Designing a nanobody against a rhodanese-related sulfurtransferase

The target, a rhodanese-related sulfurtransferase from Romboutsia lituseburensis: MKFFYDLFKGKKYSDIDGEELKEMIKNDKKLILLDVRSKGEHSSFNIPKSKNIPLGELSLSLDKLKSYKDRNIVVYCASGARSRSGAKILTKNGFENVYNLKGGVYSYKK

The starting binder, a nanobody: QVQLVESGGGLVQPGRSLRLSCAASGYSIRTKVMAWYRQAPGKQRELVASIGILGKAEYADSVKGRFTISRDNGKNTVYLQMNSLKPEDTAVYYCNVNFTNYWGQGTQVTVSS

Predicted complex (target, then binder):
């Protein structure tokens, strides 16, 4: 009961898996991929064409993202926890096409 | 401009079936998670079902086994097949894109003798 309630109610973003992300990349050339991991984590391995804004800096960078409010934005991190927080920050600030990559960067396989 | 138009509601007897449709325009649903919500009089709007980009469905416990959500990306339409309807299913049904705050007028479902 509680886990379905938390999964469905109150959430303003969608969770997706790696196969769904692959489909989005194929069908949306304007998709924004946002890596909220550290700069070092991003430099080591990332999804190609990702933007990197570490979670701790995201609230300060919202003005720089303002032009992307109409675009699909997929937020990811290592495991999905930091990116869930990032997705909440975005949705609270008027972004309405926000997705969280469940399982993080390693759940996406080219 | 993005629009969602719900249809297919009506008055039916308990135990009967209805199929709701949600036609989207102004954007493709192919890259969207789609959902059905319902709102009974005097109650908060509640999530009924959702369907992922690749067709993975999830349901509220109260409708599992009776309702089926589906999508037809070619027709830009989402469906809710409602079988074994009960009076408790009486509500206005709304479709929703990506769990946003956009709401259409919905379609009324009334299950009554």
């Amino acid at each position: 009961m509680k886990f379905f309630y938390d999964l469905f109610k109150g959430k303003k973003y969608s969770d997706i898996d790696g196969e769904e992300l692959k489909e989005m990349i194929k069908n949306d050339k304007k998709l924004i991929l946002l890596d909220v991991r550290s700069k070092g984590e991003h430099s080591s391995f990332n999804i190609p064409k990702s933007k990197n804004i570490p979670l701790g800096e995201l609230s300060l960078s919202l003005d720089k993202l303002k032009s992307y409010k109409d675009r699909n934005i997929v937020v990811y991190c290592a495991s999905g926890a930091r990116s869930r927080s990032g997705a909440k920050i975005l949705t609270k600030n008027g972004f309405e096409n926000v997705y969280n990559l469940k399982g993080g960067v390693y759940s996406y396989k080219k | 401009q993005v629009q969602l138009v719900e249809s297919g509601g009506g008055l039916v007897q308990p135990g009967r079936s209805l199929r709701l449709s949600c036609a989207a325009s102004g954007y493709s649903i192919r890259t969207k998670v789609m959902a059905w919500y319902r709102q009974a009089p005097g109650k908060q709007r509640e999530l009924v079902a959702s369907i992922g980009i690749l067709g993975k469905a999830e349901y509220a416990d109260s409708v599992k086994g009776r309702f089926t959500i589906s999508r037809d990306n070619g027709k830009n339409t989402v469906y809710l097949q409602m079988n074994s309807l009960k009076p408790e299913d009486t509500a206005v049904y709304y479709c929703n894109v990506n769990f946003t705050n956009y709401w259409g007028q919905g379609t009324q479902v009334t299950v009554s003798s």

The site on the target combines a helical face (Glu19, Glu20, Glu23, Met24, Asn27), strand residues (Ser14, Val98, Tyr99) and loops bearing Lys11, Lys12, Asn72, Glu96 and Asn97. The binder's CDR2 rests on the helix, CDR3 lies along the strands and loops, and CDR1 bridges the two regions.

All structures and binding effects here are computed predictions, and none has been measured. Each variant is made from the template, the best design so far, and compared with it. Substitutions are always in the binder, whose numbering is sequential and follows no antibody scheme.

1. What happens when CDR1 takes Arg30 to Ser and Lys32 to Tyr? Arg30 packs on the target's Asn27, and Lys32 hydrogen-bonds to its Asn72 and Asn97. The variant comes out behind in the prediction, with no reliable binding pose. Serine may be too short for the packing, or tyrosine too rigid for the bonds.

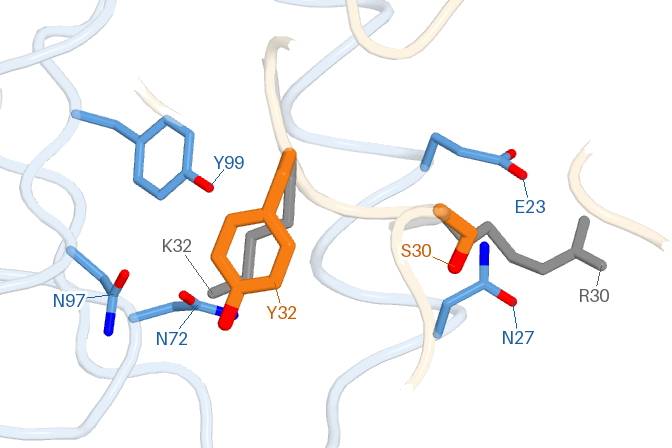
Lys32 to Tyr and Arg30 to Ser near target Asn27, Asn72 and Asn97, with old side chains gray, new ones orange and target residues blue. Dashes in these pictures mark polar contacts in a single prediction; the text follows the consensus of the predictions, so the two can differ.

2. How does Phe99 to His fare in CDR3? The phenylalanine lies against target Lys11 and Ser14. Predicted affinity increases, and this variant becomes the template. Histidine only grazes the target from Lys11 to Ser14, so contacts do not explain the gain, though a polar ring may suit this polar stretch.

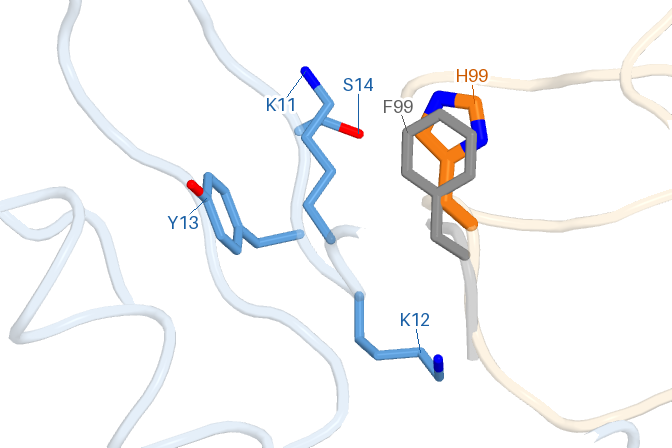
Phe99 to His beside target Lys11, Lys12, Tyr13 and Ser14.

3. What comes of combining Arg30 to Ser, Lys32 to Arg and His99 to Asn? Arg30 meets target Asn27, Lys32 bonds to target Asn72 and Asn97, and His99 brushes target Lys11 through Ser14. The result is a poorer predicted binder whose placement is uncertain. Ser30, shared with the first variant, is a suspect, but the other substitutions could also be responsible.

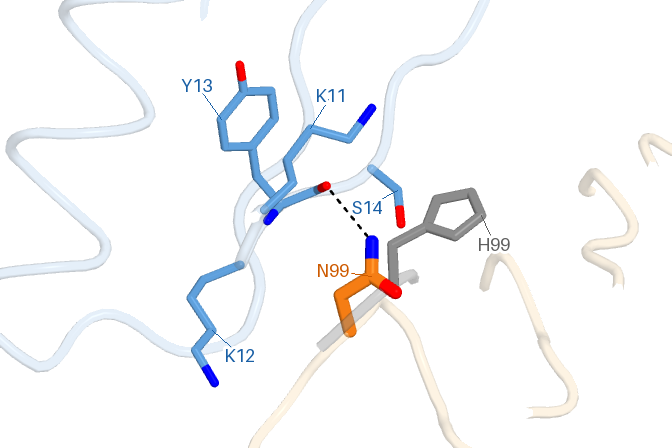
His99 to Asn beside target Lys11, Lys12, Tyr13 and Ser14.

4. What is the effect of Thr31 to Tyr with Leu54 to Arg? Thr31 packs on target Met24 and Asn27 and hydrogen-bonds to target Asn72 and, through its backbone, Tyr99. Leu54 lies on target Glu19, Glu20 and Glu23. The pair is predicted to diminish binding greatly, and no convincing pose emerges. Arginine complements glutamate in charge, but that may not make up for lost leucine packing or crowding by tyrosine.

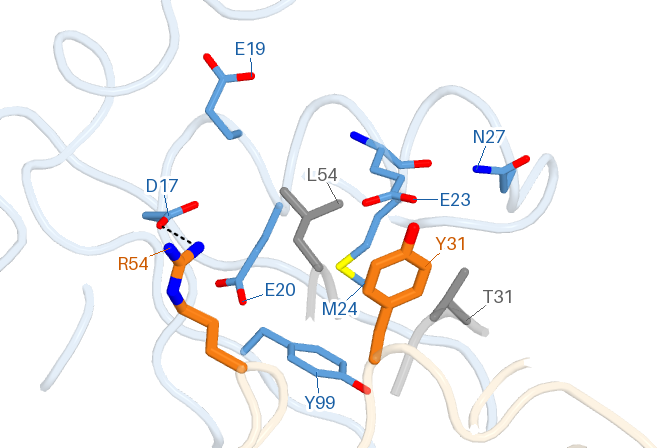
Thr31 to Tyr and Leu54 to Arg near target Glu19, Glu20, Glu23, Met24 and Asn27.

5. Where do Lys32 to Gln and Asn101 to Gly lead? Lys32 bonds to target Asn72 and Asn97, while Asn101 packs on target Lys12. The modelled interface improves greatly, and both substitutions enter the template. Gln32 keeps lysine's partners and adds target Tyr99, while Gly101 skims target Tyr5. Binder Val33 now packs on that Tyr99 and takes over the backbone bond from Thr31, and binder Asn98 gains a bond to target Asn97. An amide that both donates and accepts hydrogen bonds plausibly fits this network, although glycine's flexibility may contribute too.

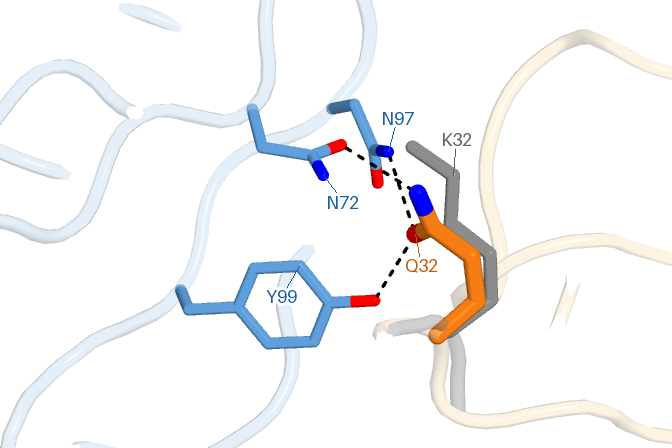
Lys32 to Gln with target Asn72, Asn97 and Tyr99.

6. What follows from Lys56 to Arg, Thr100 to Ser and Tyr102 to Trp? Lys56 has no lasting target contact, while Thr100 and Tyr102 both pack on and hydrogen-bond to target Glu96. This variant comes out ahead in the prediction and is the new template. Arg56 stays clear of the target, Ser100 brushes its Lys11 and Glu96, and Trp102 covers its Glu96 and Asn97. Binder Tyr27 also gains a bond to target Asn72. The broader ring may outweigh the lost hydrogen bonds, but its share is not isolated.

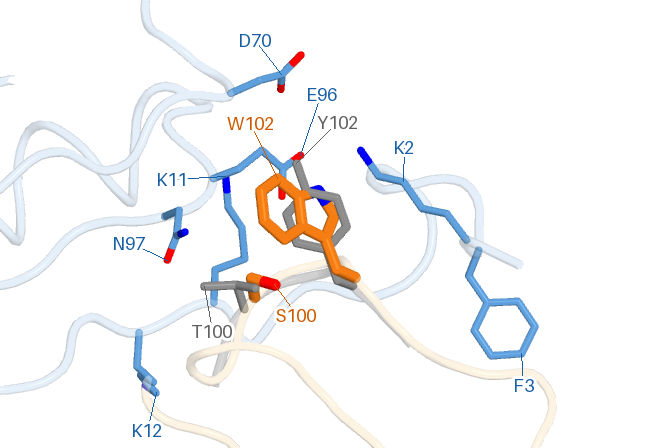
Tyr102 to Trp and Thr100 to Ser near target Lys11, Asp70, Glu96 and Asn97.

7. How does the binder respond to Tyr27 to Glu, Arg30 to Ser and Leu54 to Trp? On the target, Tyr27 bonds to Asn72, Arg30 touches Asn27, and Leu54 rests on the helical glutamates. Predicted affinity decreases sharply, and the pose cannot be trusted. Trading positive charge for negative near an acidic surface could hurt, as could tryptophan's bulk.

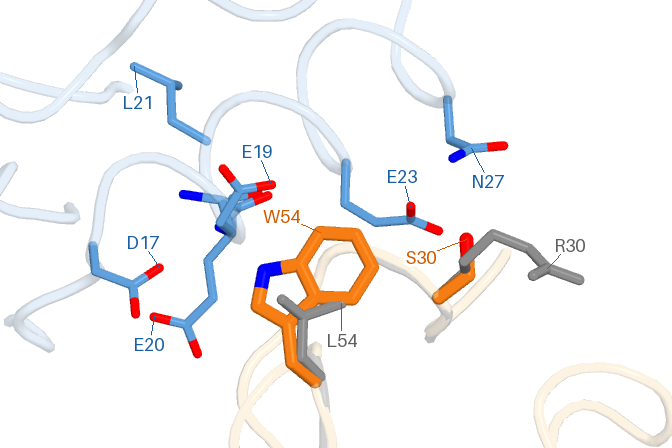
Leu54 to Trp and Arg30 to Ser, superimposed on the template's pose, near target Glu19, Glu20, Glu23 and Asn27.

8. What do Thr31 to Val and Trp102 to Tyr do together? Thr31 packs on target Met24 and Asn27, and Trp102 on target Glu96 and Asn97. The modelled interface deteriorates severely. Val31 keeps threonine's packing, adding target Asp28 and a backbone bond to target Tyr99, but Tyr102 has no stable contact. Binder Gln32 and Asn98 lose their bonds to target Asn97, and binder Tyr27 its bond to target Asn72. Tryptophan may brace this network, though the missing threonine hydroxyl could also matter.

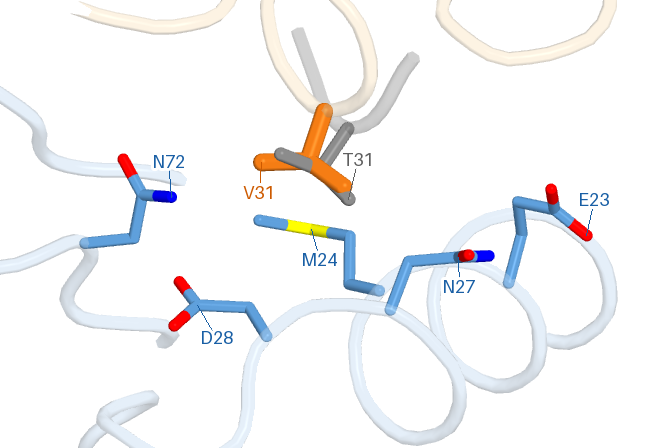
Thr31 to Val beside target Met24, Asn27, Asp28 and Asn72.

9. What results from Leu54 to Asn, Gly101 to Leu and Trp102 to Leu? Leu54 spans the target's helical glutamates, Gly101's backbone bonds to target Glu96, and Trp102 covers target Glu96 and Asn97. The variant is a much poorer predicted binder, and its pose shifts. Asn54 reaches only target Glu20, and neither new leucine holds a contact. Binder Ile53 gains a backbone bond to Glu20, while His99 loses one to target Lys12. Weaker packing at both ends of the site probably lets the nanobody slide.

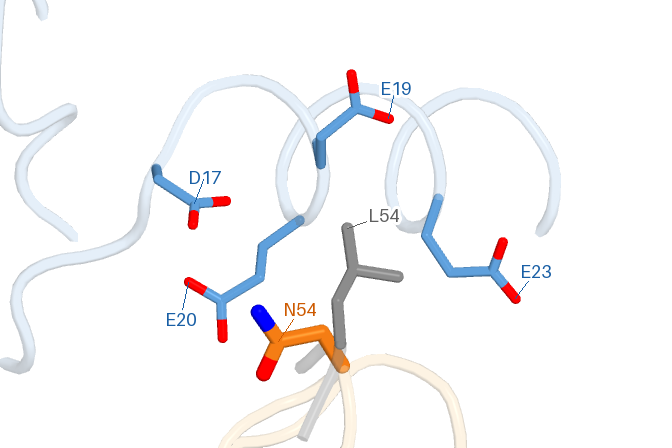
Leu54 to Asn beside target Glu19, Glu20 and Glu23.

10. What about Thr31 to Ile with Asn98 to Arg? Thr31 sits on target Met24 and Asn27. Asn98 hydrogen-bonds to the target's Ser14, Asn97 and Val98 backbone, and packs on its Tyr99. The variant falls far behind in the prediction and finds no dependable pose. Both replacements are larger, and arginine seems too long to reproduce asparagine's close bonds.

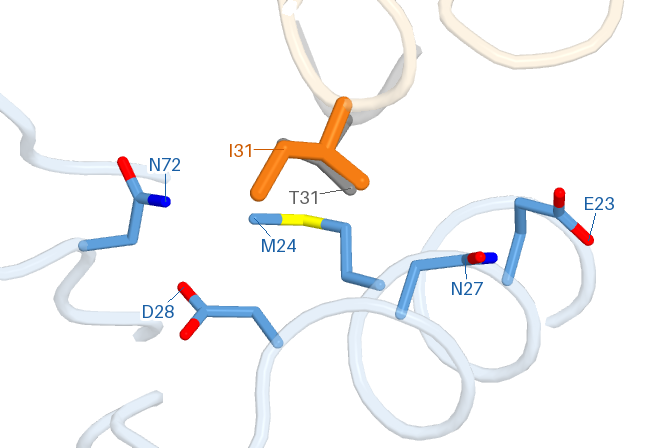
Thr31 to Ile beside target Met24, Asn27, Asp28 and Asn72.

11. How do Arg30 to Ser, Asn98 to Arg and Trp102 to Tyr play out? Arg30 contacts target Asn27, Asn98 bonds to the target's strands, and Trp102 lies on target Glu96 and Asn97. Predicted affinity drops steeply, leaving the binding mode unresolved. Each substitution has appeared in an earlier losing combination, so the cause cannot be narrowed down.

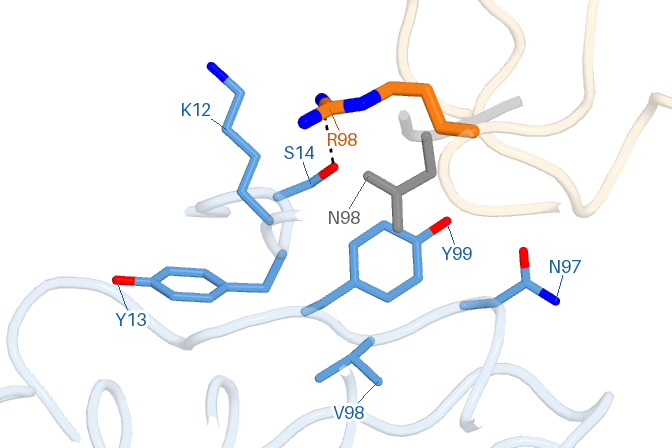
Asn98 to Arg near target Ser14, Asn97, Val98 and Tyr99.

12. What does Val33 to Leu do alone? Valine packs on target Ser14 and Tyr99, and its backbone bonds to the latter. Predicted binding is essentially unchanged, so the template keeps valine. Leucine retains the backbone bond but not the packing. Target Asn72 loses its bonds to binder Tyr27 and Gln32 and gains one to Thr31's backbone. The main chain may matter most at position 33.

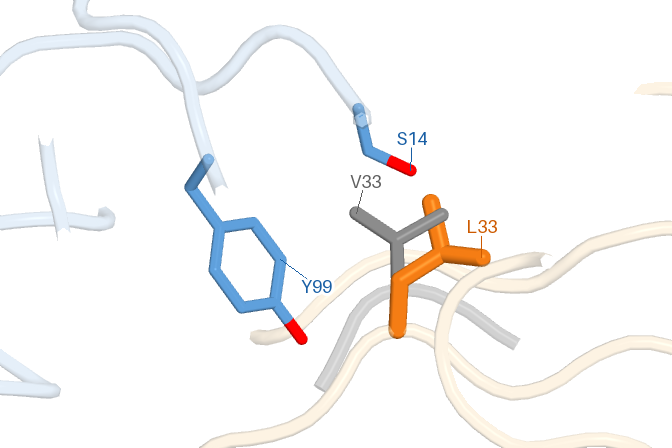
Val33 to Leu beside target Ser14 and Tyr99.

13. What is the effect of Tyr27 to Ile? The tyrosine hydrogen-bonds to target Asn72. The substitution is predicted to boost binding and joins the template. Isoleucine makes only glancing contact with target Asn97, so the tyrosine's bond appears dispensable. The contacts offer no clear reason for the gain.

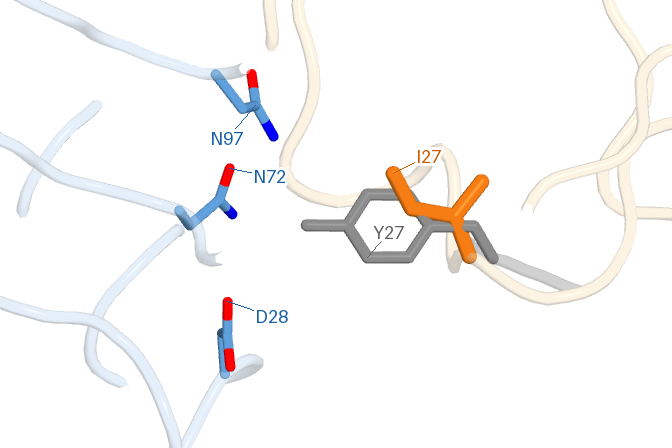
Tyr27 to Ile near target Asp28, Asn72 and Asn97.

14. How does Asn98 to Trp fare by itself? The asparagine bonds to target Ser14, Asn97 and Val98 and lies against target Tyr99. Predicted affinity decreases drastically, and no credible pose remains. Here the loss belongs to position 98 alone. A bulky ring probably cannot fit the space or replace the amide's bonds.

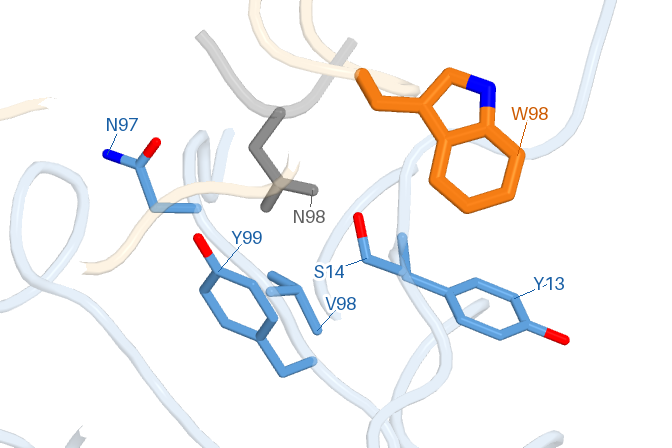
Asn98 to Trp near target Ser14, Asn97, Val98 and Tyr99.

15. What happens with Gly52 to Glu, Leu54 to Gly and Asn98 to Tyr? Gly52 grazes target Glu20, Leu54 packs on the helical glutamates, and Asn98 bonds to the target's strands. The variant comes out far behind in the prediction, with its position in doubt. Glu52 may repel the acidic helix, Gly54 has no side chain to pack, and Tyr98 likely shares tryptophan's difficulty.

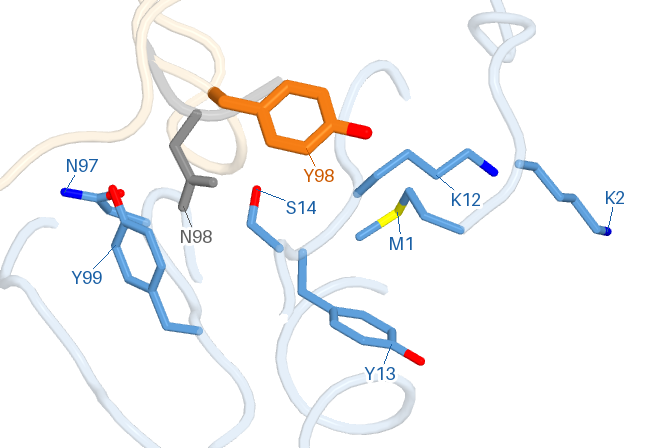
Asn98 to Tyr, superimposed on the template's pose, near target Ser14, Asn97 and Tyr99.

16. What does Ser100 to Asn bring? Serine lightly touches target Glu96. Predicted affinity holds about level, and serine stays. Asn100 bonds to the target's Glu96 backbone and Asn97, and Trp102 gains a bond to Glu96. However, Gly101 loses its backbone bond to Glu96, and Trp102 leaves target Asp70. The gains and losses seem to cancel.

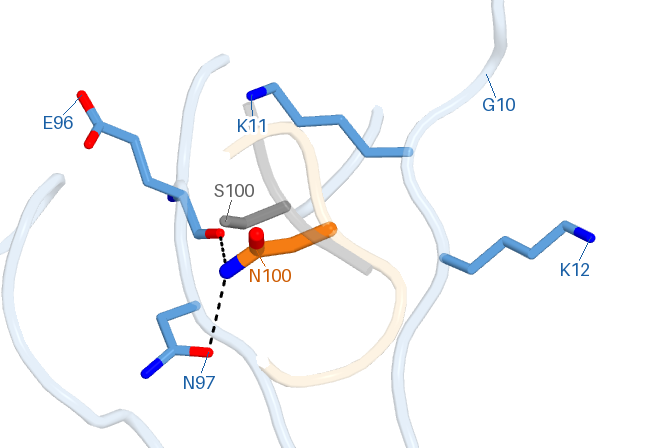
Ser100 to Asn near target Lys11, Glu96 and Asn97.

17. How does Thr31 to Pro turn out? Threonine packs on target Met24, Asn27 and Asp28. The modelled interface deteriorates, and the template is retained. Proline keeps Met24 and Asp28 but loses Asn27, while binder His99 gains packing on target Lys12. Every replacement tried at position 31 removes the hydroxyl and changes the shape, so either feature may count.

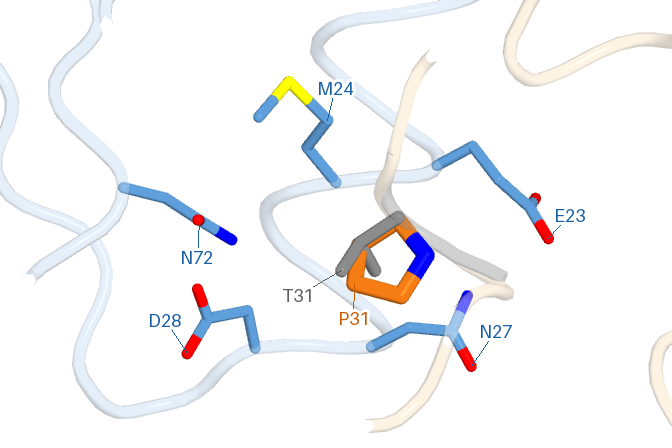
Thr31 to Pro beside target Met24, Asn27 and Asp28.

The best design overall is variant 13, a far better predicted binder than the start, with a confidently modelled interface. It carries Tyr27 to Ile, Lys32 to Gln, Lys56 to Arg, Phe99 to His, Thr100 to Ser, Asn101 to Gly and Tyr102 to Trp.

Its sequence: QVQLVESGGGLVQPGRSLRLSCAASGISIRTQVMAWYRQAPGKQRELVASIGILGRAEYADSVKGRFTISRDNGKNTVYLQMNSLKPEDTAVYYCNVNHSGWWGQGTQVTVSS

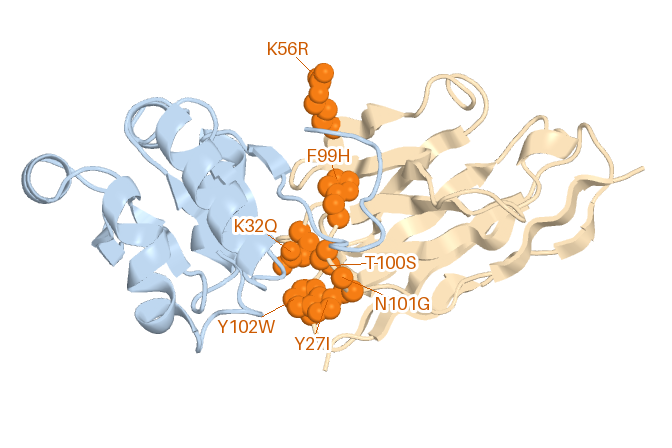
The final complex, with the target pale blue, the binder pale orange and side chains that differ from the start as orange spheres.

For this target, the predictions favor a polar center flanked by close packing. At the center, they favor amides at binder positions 32 and 98, bonding around the target's Ser14, Asn97, Val98 and Tyr99, with Val33 supplying a backbone bond. Against the target's helix, they favor Arg30, a small Thr31 and the aliphatic Ile53 and Leu54. Beside target Asp70, Glu96 and Asn97, they favor a flexible Gly101 and a broad Trp102. At the edges, Ile27 and His99 each improve predicted binding despite little contact, while position 33 tolerates leucine and position 100 asparagine.

The predictions argue most clearly against bulk at position 98, and also against proline at 31. Shortening Arg30 or replacing Leu54 or Trp102 looks unfavorable too, although that evidence comes only from combined substitutions. Overall, they favor preserving the fit of these side chains over simply adding charge or hydrogen bonds.